# Reshaping a Nanobody Against a Core-Binding Domain

What does the binder have to cover? The target is a core-binding (CB) domain-containing protein from Bacillaceae, and the surface in question is mostly helical. One stretch runs from Asn2 to Gln15. It offers two histidines (His4, His5), two acids (Asp8, Glu9) and a greasy strip of Ile7, Leu11 and Leu12. Beside it lie Ala22, Leu25, Thr26, Ala29, Tyr30, Lys33 and Glu36. The patch is therefore oily in the middle, with charges of both signs around it.

The target sequence is: MNFHHAIDEFLLYLQVEKNYAANTLTGYAYDLKSLEQFLLAHNRPLDVSQLQTSTIRRFIQDQVLQHKISPKTVHRRISCLHSFSNFCLHEKLIETVYIHPSTLIINAFII

The binder is a nanobody, a single antibody domain that usually grips its target through three loops, CDR1, CDR2 and CDR3. Residues are numbered sequentially along each chain.

The starting nanobody is: QVQLQESGGGLVQPGGSLRLSCAASGTTVSSYSMGWYRQAPGKERELVASIWRVGVTYYAESVEGRFTISRDNVKNTLYLQMNSLKPEDTAMYYCRDWYDSSWGQGTQVTVSS

The two are predicted to dock like this:
Amino acid sequence: MNFHHAIDEFLLYLQVEKNYAANTLTGYAYDLKSLEQFLLAHNRPLDVSQLQTSTIRRFIQDQVLQHKISPKTVHRRISCLHSFSNFCLHEKLIETVYIHPSTLIINAFII
Amino acid sequence: QVQLQESGGGLVQPGGSLRLSCAASGTTVSSYSMGWYRQAPGKERELVASIWRVGVTYYAESVEGRFTISRDNVKNTLYLQMNSLKPEDTAMYYCRDWYDSSWGQGTQVTVSS
């Protein structure tokens, strides 16, 4: 699924089904946009298939080393990406593949 | 098919203000995440501001606090209010939805004394 479509569905889910406050949604939008910019800068597809441990680990390293973001911002971005990855997994946004019991896999990859 | 038309650009002095408009047809502006992009001569296009379906916004660091993205569902129009303009804001400005649009012709903003 296109990365922009997945983010849009995720933010709508958080607003409607989880009743997240506007401040949290705004912070998550910034976090996901920073991941998008990382993917573009490294010539990677803007697709939810990029939600892999190796890619996320590289993204966090880039944020800390090249952009020198604060530890508080790092923690928020990790929390956002964990929530987004779980959303994409539970919603089966890679729907051309077989159904997998995949929540534990995403937690292992992100944590 | 969505069609987007930018307008509202012009020549303005440093510290001045402009409001860009993006008229949409074939869709409603609230049905899509949308954004404003700009391209200065010899540079790549960069995202300036975006608004998501849920209504939350994002701004590039270079424009935060000075620019405001908004939409008017009655007029089916996306806006970019640009305040405290600087020469660095000189560029061709484009609106775009994130689902399926090509780049339009844009609207020129020139900030000079």
């Amino acid at each position: 699924m296109n990365f922009h479509h997945a983010i849009d569905e995720f933010l709508l889910y958080l607003q409607v089904e989880k009743n997240y406050a506007a401040n949290t949604l705004t912070g998550y939008a910034y976090d996901l946009k920073s991941l998008e910019q990382f993917l573009l800068a490294h010539n990677r597809p803007l697709d939810v298939s990029q939600l892999q441990t190796s890619t996320i680990r590289r993204f966090i390293q880039d944020q800390v080393l090249q952009h020198k973001i604060s530890p508080k911002t790092v923690h928020r971005r990790i929390s956002c990406l964990h929530s987004f990855s779980n959303f994409c997994l539970h919603e089966k946004l890679i729907e051309t593949v077989y159904i997998h019991p995949s929540t534990l896999i995403i937690n292992a990859f992100i944590i | 098919q969505v069609q987007l038309q930018e307008s509202g650009g012009g020549l303005v002095q440093p510290g001045g203000s402009l409001r860009l408009s993006c008229a949409a047809s074939g869709t409603t502006v609230s049905s899509y995440s949308m954004g404003w992009y700009r391209q200065a001569p010899g540079k790549e296009r960069e995202l300036v501001a975006s608004i998501w379906r849920v209504g939350v916004t994002y701004y590039a660091e270079s424009v935060e606090g000075r620019f405001t993205i908004s939409r008017d569902n009655v007029k089916n129009t996306l806006y970019l209010q640009m305040n405290s303009l600087k020469p660095e804001d000189t560029a061709m400005y484009y609106c775009r939805d994130w689902y399926d649009s090509s780049w339009g012709q844009g609207t020129q903003v020139t900030v000079s004394s």

How far can the answers be trusted? Structures and outcomes here are all computed; nobody has measured an affinity. Each variant is compared with the reference, meaning the best design up to that point.

## V54N/Y58L

Val54 and Tyr58 both sit in CDR2. The starting design has no reliable modelled placement on the target, so what they touch is unknown. If Val54 became asparagine and Tyr58 became leucine, would binding to the target suffer?

Yes, binding is predicted to suffer, and the reference stays as it was. The variant has no dependable placement either, so the contacts explain nothing. Asparagine is more polar than valine, which may not suit an oily surface, but the two changes cannot be separated.

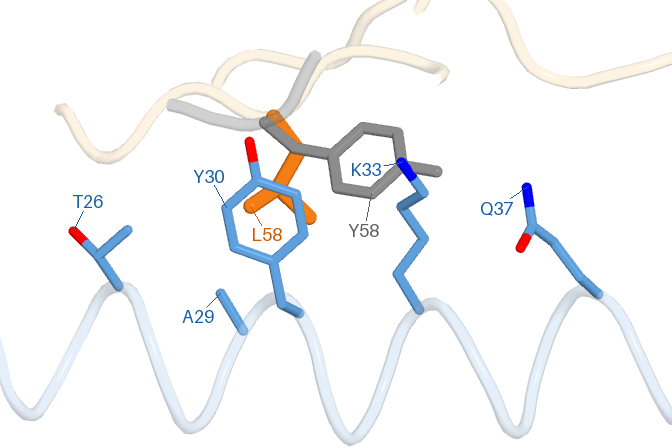
Close-up of Y58L with target residues Thr26, Ala29, Tyr30, Lys33 and Gln37; the old side chain is gray, the new one orange and the target blue. Throughout, dashed lines are the polar contacts of just the one model drawn; the text goes by what most predictions agree on, which may be fewer bonds.

## V54S

Here Val54 changes alone, to serine, a smaller and more polar residue. Its contacts in the reference are still unknown. Does V54S do anything to binding at all?

Yes, it is predicted to weaken it, so Val54 stays. No trustworthy placement emerges for the variant. The likely reason is that serine gives up valine's greasy surface.

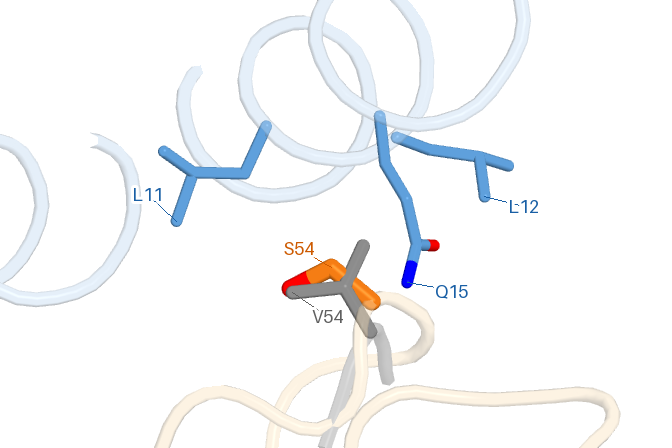
Close-up of V54S with target residues Leu11, Leu12 and Gln15.

## S33R/Y58R

Ser33 lies in CDR1 and Tyr58 in CDR2, and both become arginine, adding two positive charges. Neither has a known contact in the reference. True or false: the S33R/Y58R variant is predicted to bind the target less tightly than the reference does.

True, it is predicted to bind less tightly, and neither change is kept. The model places neither arginine with confidence. The target patch has a positive charge of its own at Lys33, so repulsion is possible, but nothing shows which arginine matters.

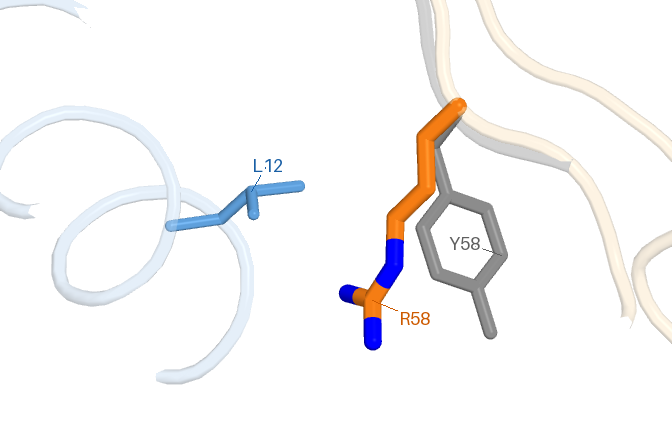
Close-up of Y58R near target residue Leu12, with the old binder laid onto the new pose.

## R53H

Arg53 is a long, positively charged residue in CDR2, and its partners in the reference are not yet visible. If it were changed to histidine, would binding suffer?

Yes, the prediction is weaker binding, and Arg53 remains. The variant's contacts cannot be read. Histidine is shorter and mostly uncharged at neutral pH, so it probably has less to offer the acids on this surface.

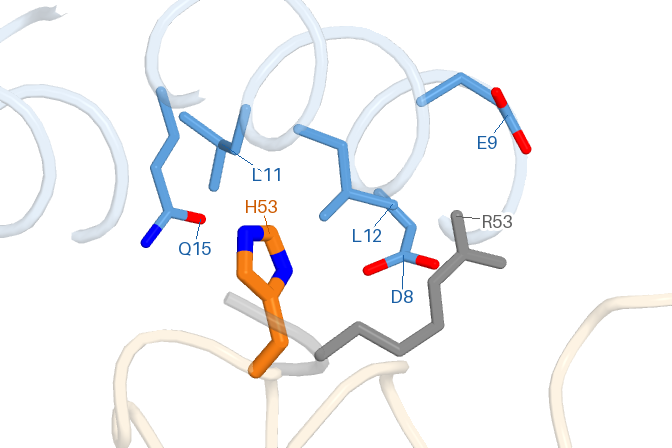
Close-up of R53H with target residues Asp8, Glu9, Leu11, Leu12 and Gln15.

## V54T/Y99H

Threonine replaces Val54 in CDR2, while histidine replaces Tyr99 in CDR3. The reference still gives no reliable contacts for either. Does the pair do anything to binding?

Yes, it is predicted to weaken it, and the reference is unchanged. The new residues have no dependable contacts. Threonine matches valine closely in size but is more polar, and histidine has a smaller ring than tyrosine. Either could contribute, and this variant cannot say which.

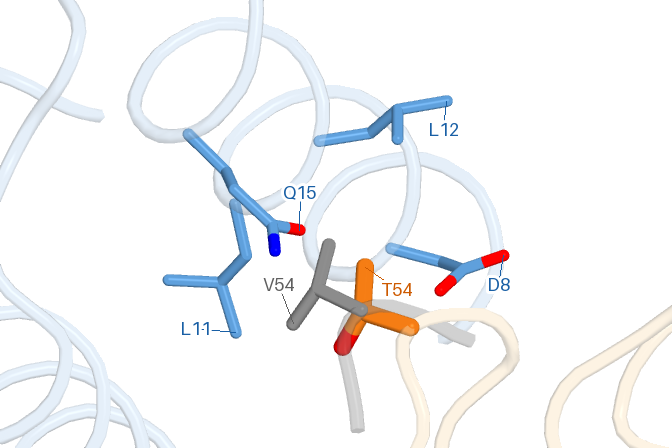
Close-up of V54T with target residues Asp8, Leu11, Leu12 and Gln15.

## Y58I

Tyr58 in CDR2 now becomes isoleucine, exchanging a large ring with a hydroxyl for a compact, greasy side chain. What the tyrosine touched is unknown. True or false: the Y58I variant is predicted to bind less tightly than the reference.

False; it is predicted to bind more tightly, and Y58I is carried forward. The modelled interface now comes into focus, with Ile58 lying against the target's Ala29, Tyr30 and Lys33. A compact, water-avoiding side chain probably suits this spot.

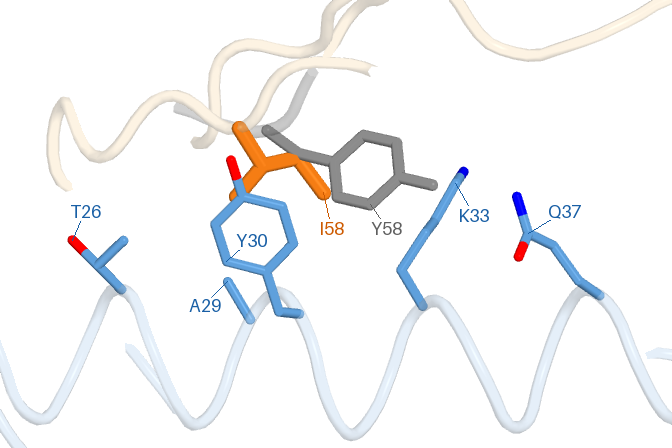
Close-up of Y58I with target residues Thr26, Ala29, Tyr30, Lys33 and Gln37.

## Y59F/W98K

In the new reference, the backbone of Tyr59 in CDR2 hydrogen-bonds to the target's Tyr30, and Trp98 in CDR3 leans on His4. If Tyr59 became phenylalanine and Trp98 became lysine, would binding suffer?

No, binding is predicted to improve, and by a large margin, so both changes are carried forward. The backbone at Phe59 now bonds to Lys33 as well as Tyr30. Lys98 keeps touching His4 and adds a backbone hydrogen bond to it, while Tyr99 settles against Asp8. The contacts do not reveal how the two changes share the gain.

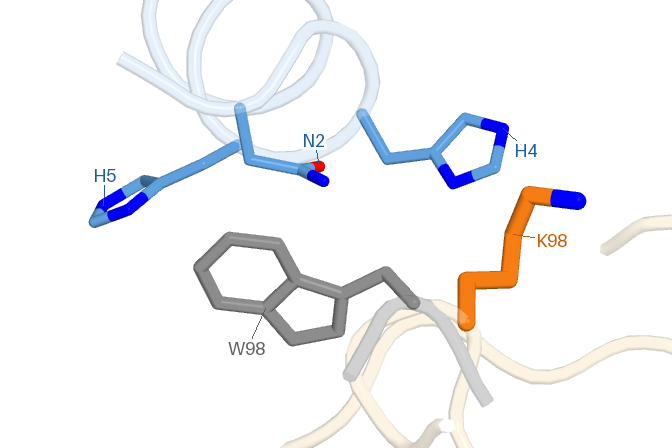
Close-up of W98K with target residues Asn2, His4 and His5.

## F59D/Y99K

Phe59 in CDR2 holds Tyr30 and Lys33 through its backbone. Tyr99 in CDR3 rests against His4, His5 and Asp8 and also hydrogen-bonds to Asp8. Does replacing them with aspartate and lysine do anything to binding?

Yes, it is predicted to weaken it severely, and neither change is kept. Asp59 retains the backbone bonds and even gains a hydrogen bond to Tyr30, but Lys99 has no lasting contact with the target. The backbone of Ser33 gains a bond to Asp8, and that of Lys98 loses its bond to His4. Losing the aromatic ring at 99 probably hurts, though the two changes were made together.

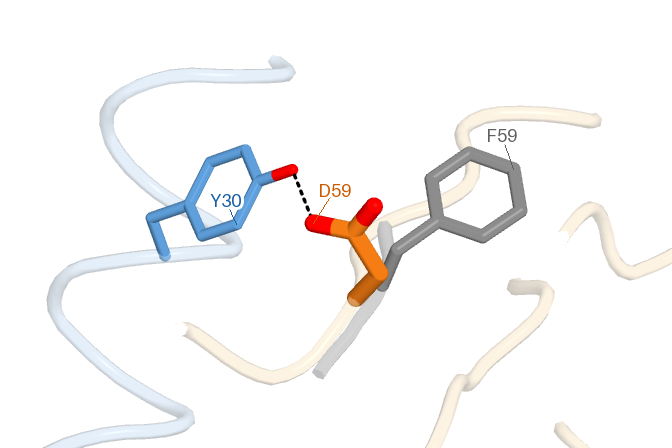
Close-up of F59D with target residue Tyr30.

## R53Y

Arg53's role in CDR2 is now visible. It forms a salt bridge with Glu9, lies against Asp8 and Leu12, and bonds to Asp8 through its backbone. True or false: with tyrosine there instead, the variant is predicted to bind less tightly than the reference.

True, and the predicted loss is large, so Arg53 stays. The variant no longer has a reliable placement. Tyrosine carries no positive charge to pair with Glu9, which is the likely reason.

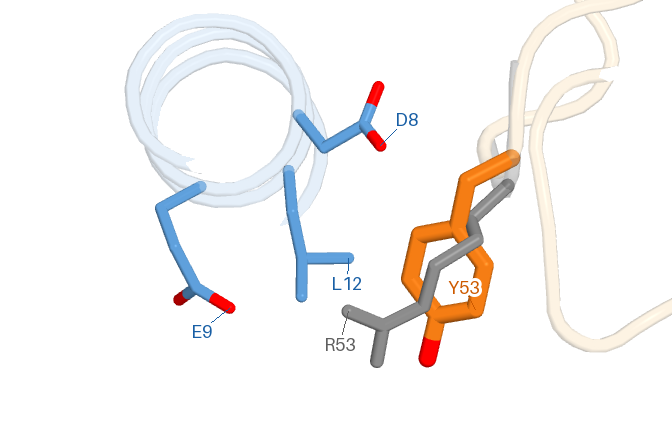
Close-up of R53Y with target residues Asp8, Glu9 and Leu12.

## W52F/K98S

Trp52 in CDR2 spreads over His4, Ile7, Asp8 and Leu11, while Lys98 in CDR3 touches His4 and bonds to it through its backbone. If phenylalanine and serine took their places, would binding suffer?

Yes, binding is predicted to suffer, and the reference stands. The binder shifts on the target. Phe52 now meets Ile7, Leu11, Ala29 and Lys33, while Ser98 touches His4 and hydrogen-bonds to Asp8. Ser33 gains a backbone bond to Asp8, but Tyr99 loses its contact and its hydrogen bond there. That loss may explain the result, but the blame cannot be split between the changes.

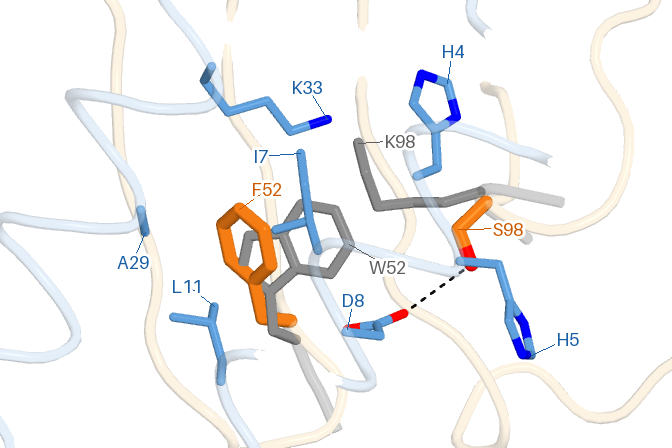
Close-up of W52F and K98S with target residues His4, His5, Ile7, Asp8, Leu11, Ala29 and Lys33.

## I58T

Ile58, carried forward earlier, nestles against Ala29, Tyr30 and Lys33. Does swapping it for threonine do anything to binding?

Yes, it is predicted to weaken it, so the isoleucine stays. Thr58 keeps only a faint contact with Lys33, and the framework residue Leu47 lets go of Lys33 too. Ser33's new backbone bond to Asp8 does not make up for this. Threonine is smaller and more polar, so it probably fills the greasy spot less well.

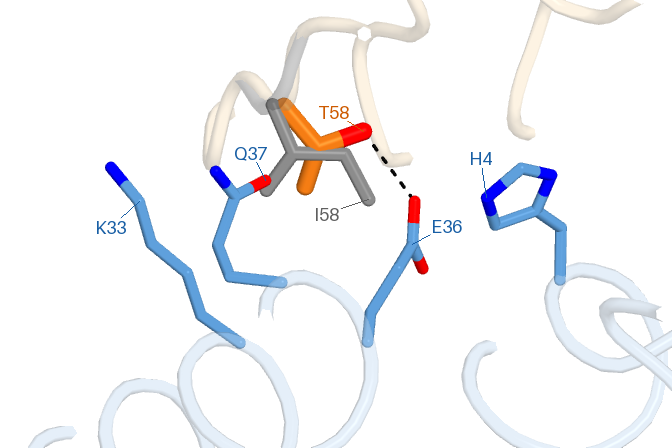
Close-up of I58T with target residues His4, Lys33, Glu36 and Gln37, the old binder laid onto the new pose.

## W52N/F59W

Two CDR2 positions change here. Trp52, which covers His4, Ile7, Asp8 and Leu11, becomes asparagine. Phe59, whose backbone bonds to Tyr30 and Lys33, becomes tryptophan. True or false: this variant is predicted to bind less tightly than the reference.

True; it is predicted to bind far less tightly, and both changes are dropped. No dependable placement remains to inspect. Asparagine has no ring to cover the oily residues, which may matter, but the larger ring at 59 could also contribute.

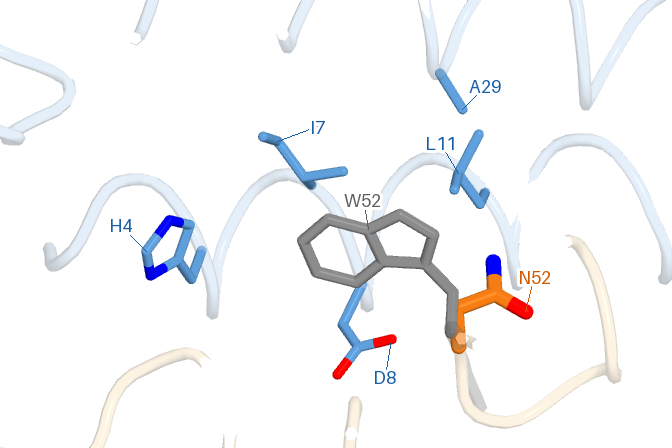
Close-up of W52N with target residues His4, Ile7, Asp8, Leu11 and Ala29, the variant laid onto the earlier design's pose.

## V54Y

Val54's neighbours are now known: it sits against Leu11, Leu12 and Gln15. If this small CDR2 residue became tyrosine, would binding suffer?

Yes, the model expects a large loss, and valine is retained. The variant's placement cannot be trusted, so its contacts are unknown. Tyrosine is much bulkier than valine and probably does not fit the same space.

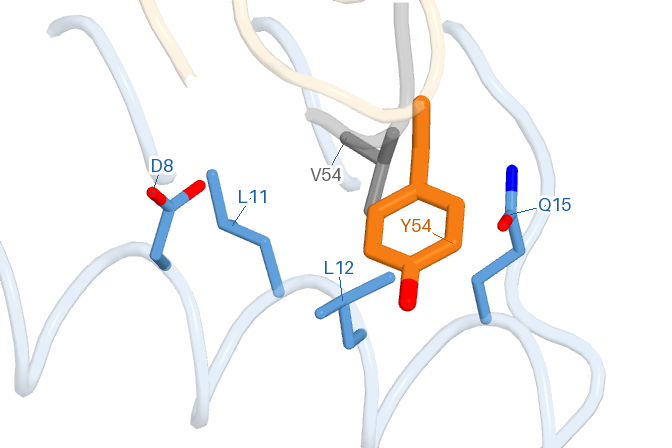
Close-up of V54Y with target residues Asp8, Leu11, Leu12 and Gln15, the variant laid onto the earlier design's pose.

## V54P

Proline is closer to valine in size and is also nonpolar. Does putting it in place of Val54, against Leu11, Leu12 and Gln15, do anything to binding?

Yes, it is predicted to weaken it greatly, and valine stays again. The binder shifts, and Pro54 keeps no steady contact with the target. Proline's ring restricts the backbone, so the loop may be unable to hold its former shape.

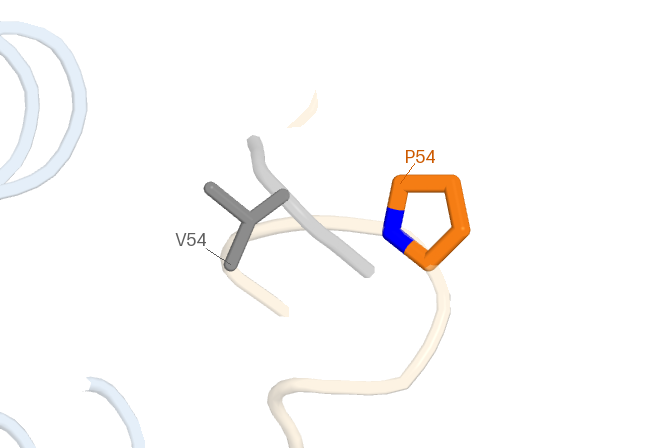
Close-up of V54P with the old binder laid onto the new pose; no target residue is close enough to be drawn.

## W52H

Trp52 still covers His4, Ile7, Asp8 and Leu11 in the reference. True or false: with histidine in its place, the variant is predicted to bind less tightly.

True, and by a wide margin, so tryptophan remains. His52 reaches only Leu11 and Ala29. Ser33 gains a backbone bond to Asp8, while Lys98 loses its backbone bond to His4. Histidine's ring is smaller and more polar, so it probably covers the greasy strip poorly.

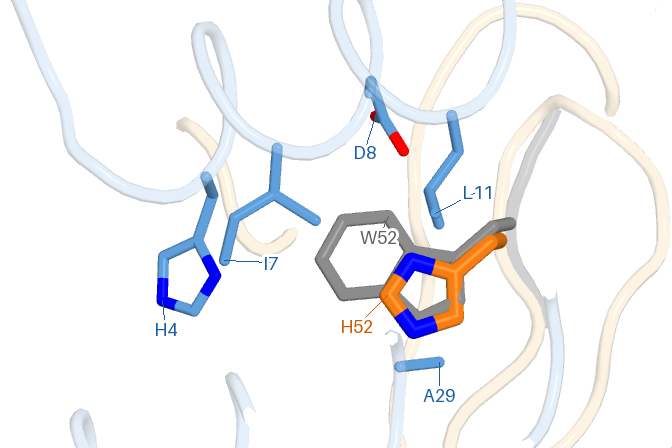
Close-up of W52H with target residues His4, Ile7, Asp8, Leu11 and Ala29.

## Y99Q

Tyr99 in CDR3 lies against His4, His5 and Asp8, with a hydrogen bond to Asp8. If it became glutamine, would binding suffer?

Yes, weaker binding is predicted, and Tyr99 is kept. Gln99 touches only His5, and Arg53 loses its packing against Asp8, although Ser33 gains a backbone bond there. Glutamine is polar but has no aromatic ring, so it probably covers less of the target.

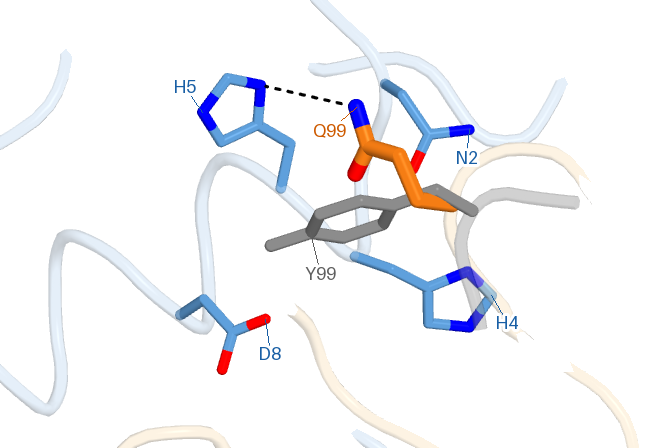
Close-up of Y99Q with target residues Asn2, His4, His5 and Asp8.

## F59L

Phe59 bonds to Tyr30 and Lys33 through its backbone, which a new side chain need not disturb. Does changing it to leucine do anything to binding?

Yes, it is predicted to weaken it, and phenylalanine stays. Both backbone bonds survive, but Leu47 loses its contact with Lys33. Leucine is greasy but not aromatic, so the ring itself may matter here, though the contacts only partly explain the result.

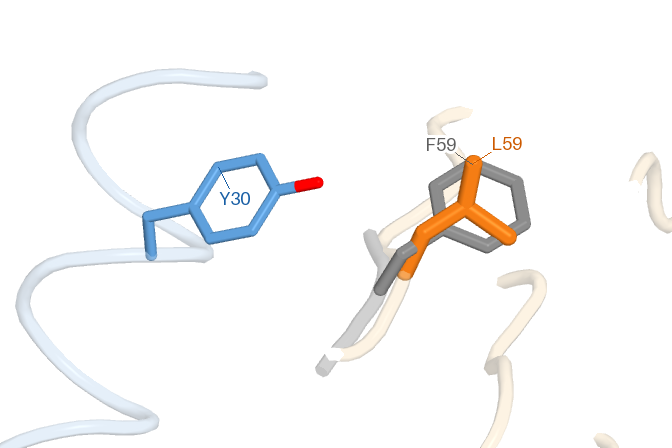
Close-up of F59L with target residue Tyr30.

## W52Y

Trp52, spread over His4, Ile7, Asp8 and Leu11, is replaced by tyrosine, a smaller aromatic residue with a hydroxyl. True or false: the W52Y variant is predicted to bind less tightly than the reference.

False; it is predicted to bind more tightly, and W52Y joins the reference. Tyr52 rests on Ile7, Leu11 and Ala29, giving up His4 and Asp8. Ser33 gains a backbone bond to Asp8, and Lys98 loses its own to His4. The same exchange of backbone bonds accompanied W52H, so it cannot account for the gain. Tyrosine's larger ring may cover the oily residues better than histidine's, but why it should beat tryptophan is not clear from the contacts.

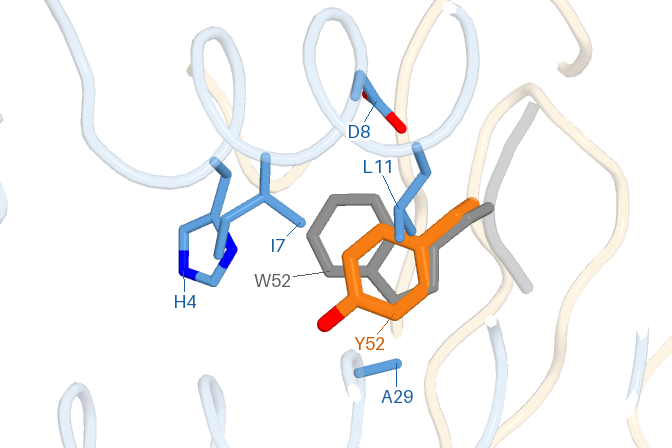
Close-up of W52Y with target residues His4, Ile7, Asp8, Leu11 and Ala29.

## The resulting design

Which design comes out best? It is the last one, which combines Y58I, Y59F, W98K and W52Y. It is predicted to bind far better than the starting nanobody, and its modelled interface is confident.

The best design is: QVQLQESGGGLVQPGGSLRLSCAASGTTVSSYSMGWYRQAPGKERELVASIYRVGVTIFAESVEGRFTISRDNVKNTLYLQMNSLKPEDTAMYYCRDKYDSSWGQGTQVTVSS

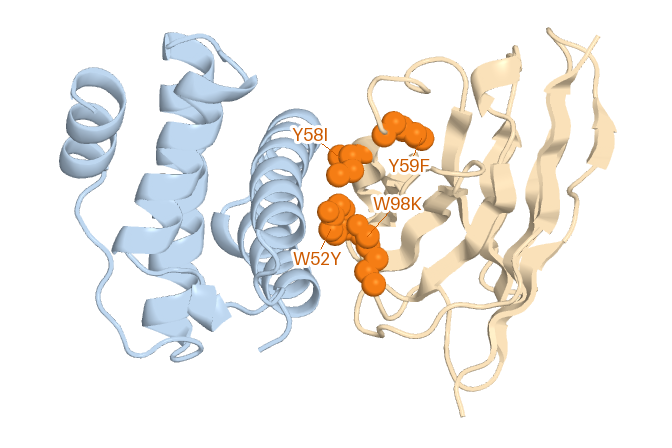
The whole final complex, with the target pale blue, the binder pale orange and the side chains that differ from the start shown as orange spheres.

## What this target wants from a binder

Which positions carry the interface? Mostly CDR2, with help from CDR3. The predictions favor a small, greasy, flexible residue at 54, against Leu11, Leu12 and Gln15. Serine, tyrosine and proline each fail there alone, and asparagine and threonine fail in pairs. At 58, compact and oily isoleucine is favored beside Ala29, Tyr30 and Lys33, and threonine is too weak a substitute.

Where does charge help? At 53, arginine pairs with Glu9, and neither histidine nor tyrosine replaces it. Lysine at 98 came in with a large gain, but always alongside another change, so its own share is uncertain.

Where do rings help? Tyrosine is favored at 52, over Ile7, Leu11 and Ala29; histidine is a poor substitute, and phenylalanine was tried only together with a change at 98. Phenylalanine is favored over leucine at 59, and tyrosine over glutamine at 99, where it meets His4, His5 and Asp8.

What should be avoided? The predictions speak against polar or bulky residues at 54, against losing the positive charge at 53, and against giving up the ring at 99. They also carry a caution: a new hydrogen bond, such as the one Ser33 repeatedly gains with Asp8, does not by itself signal a better binder.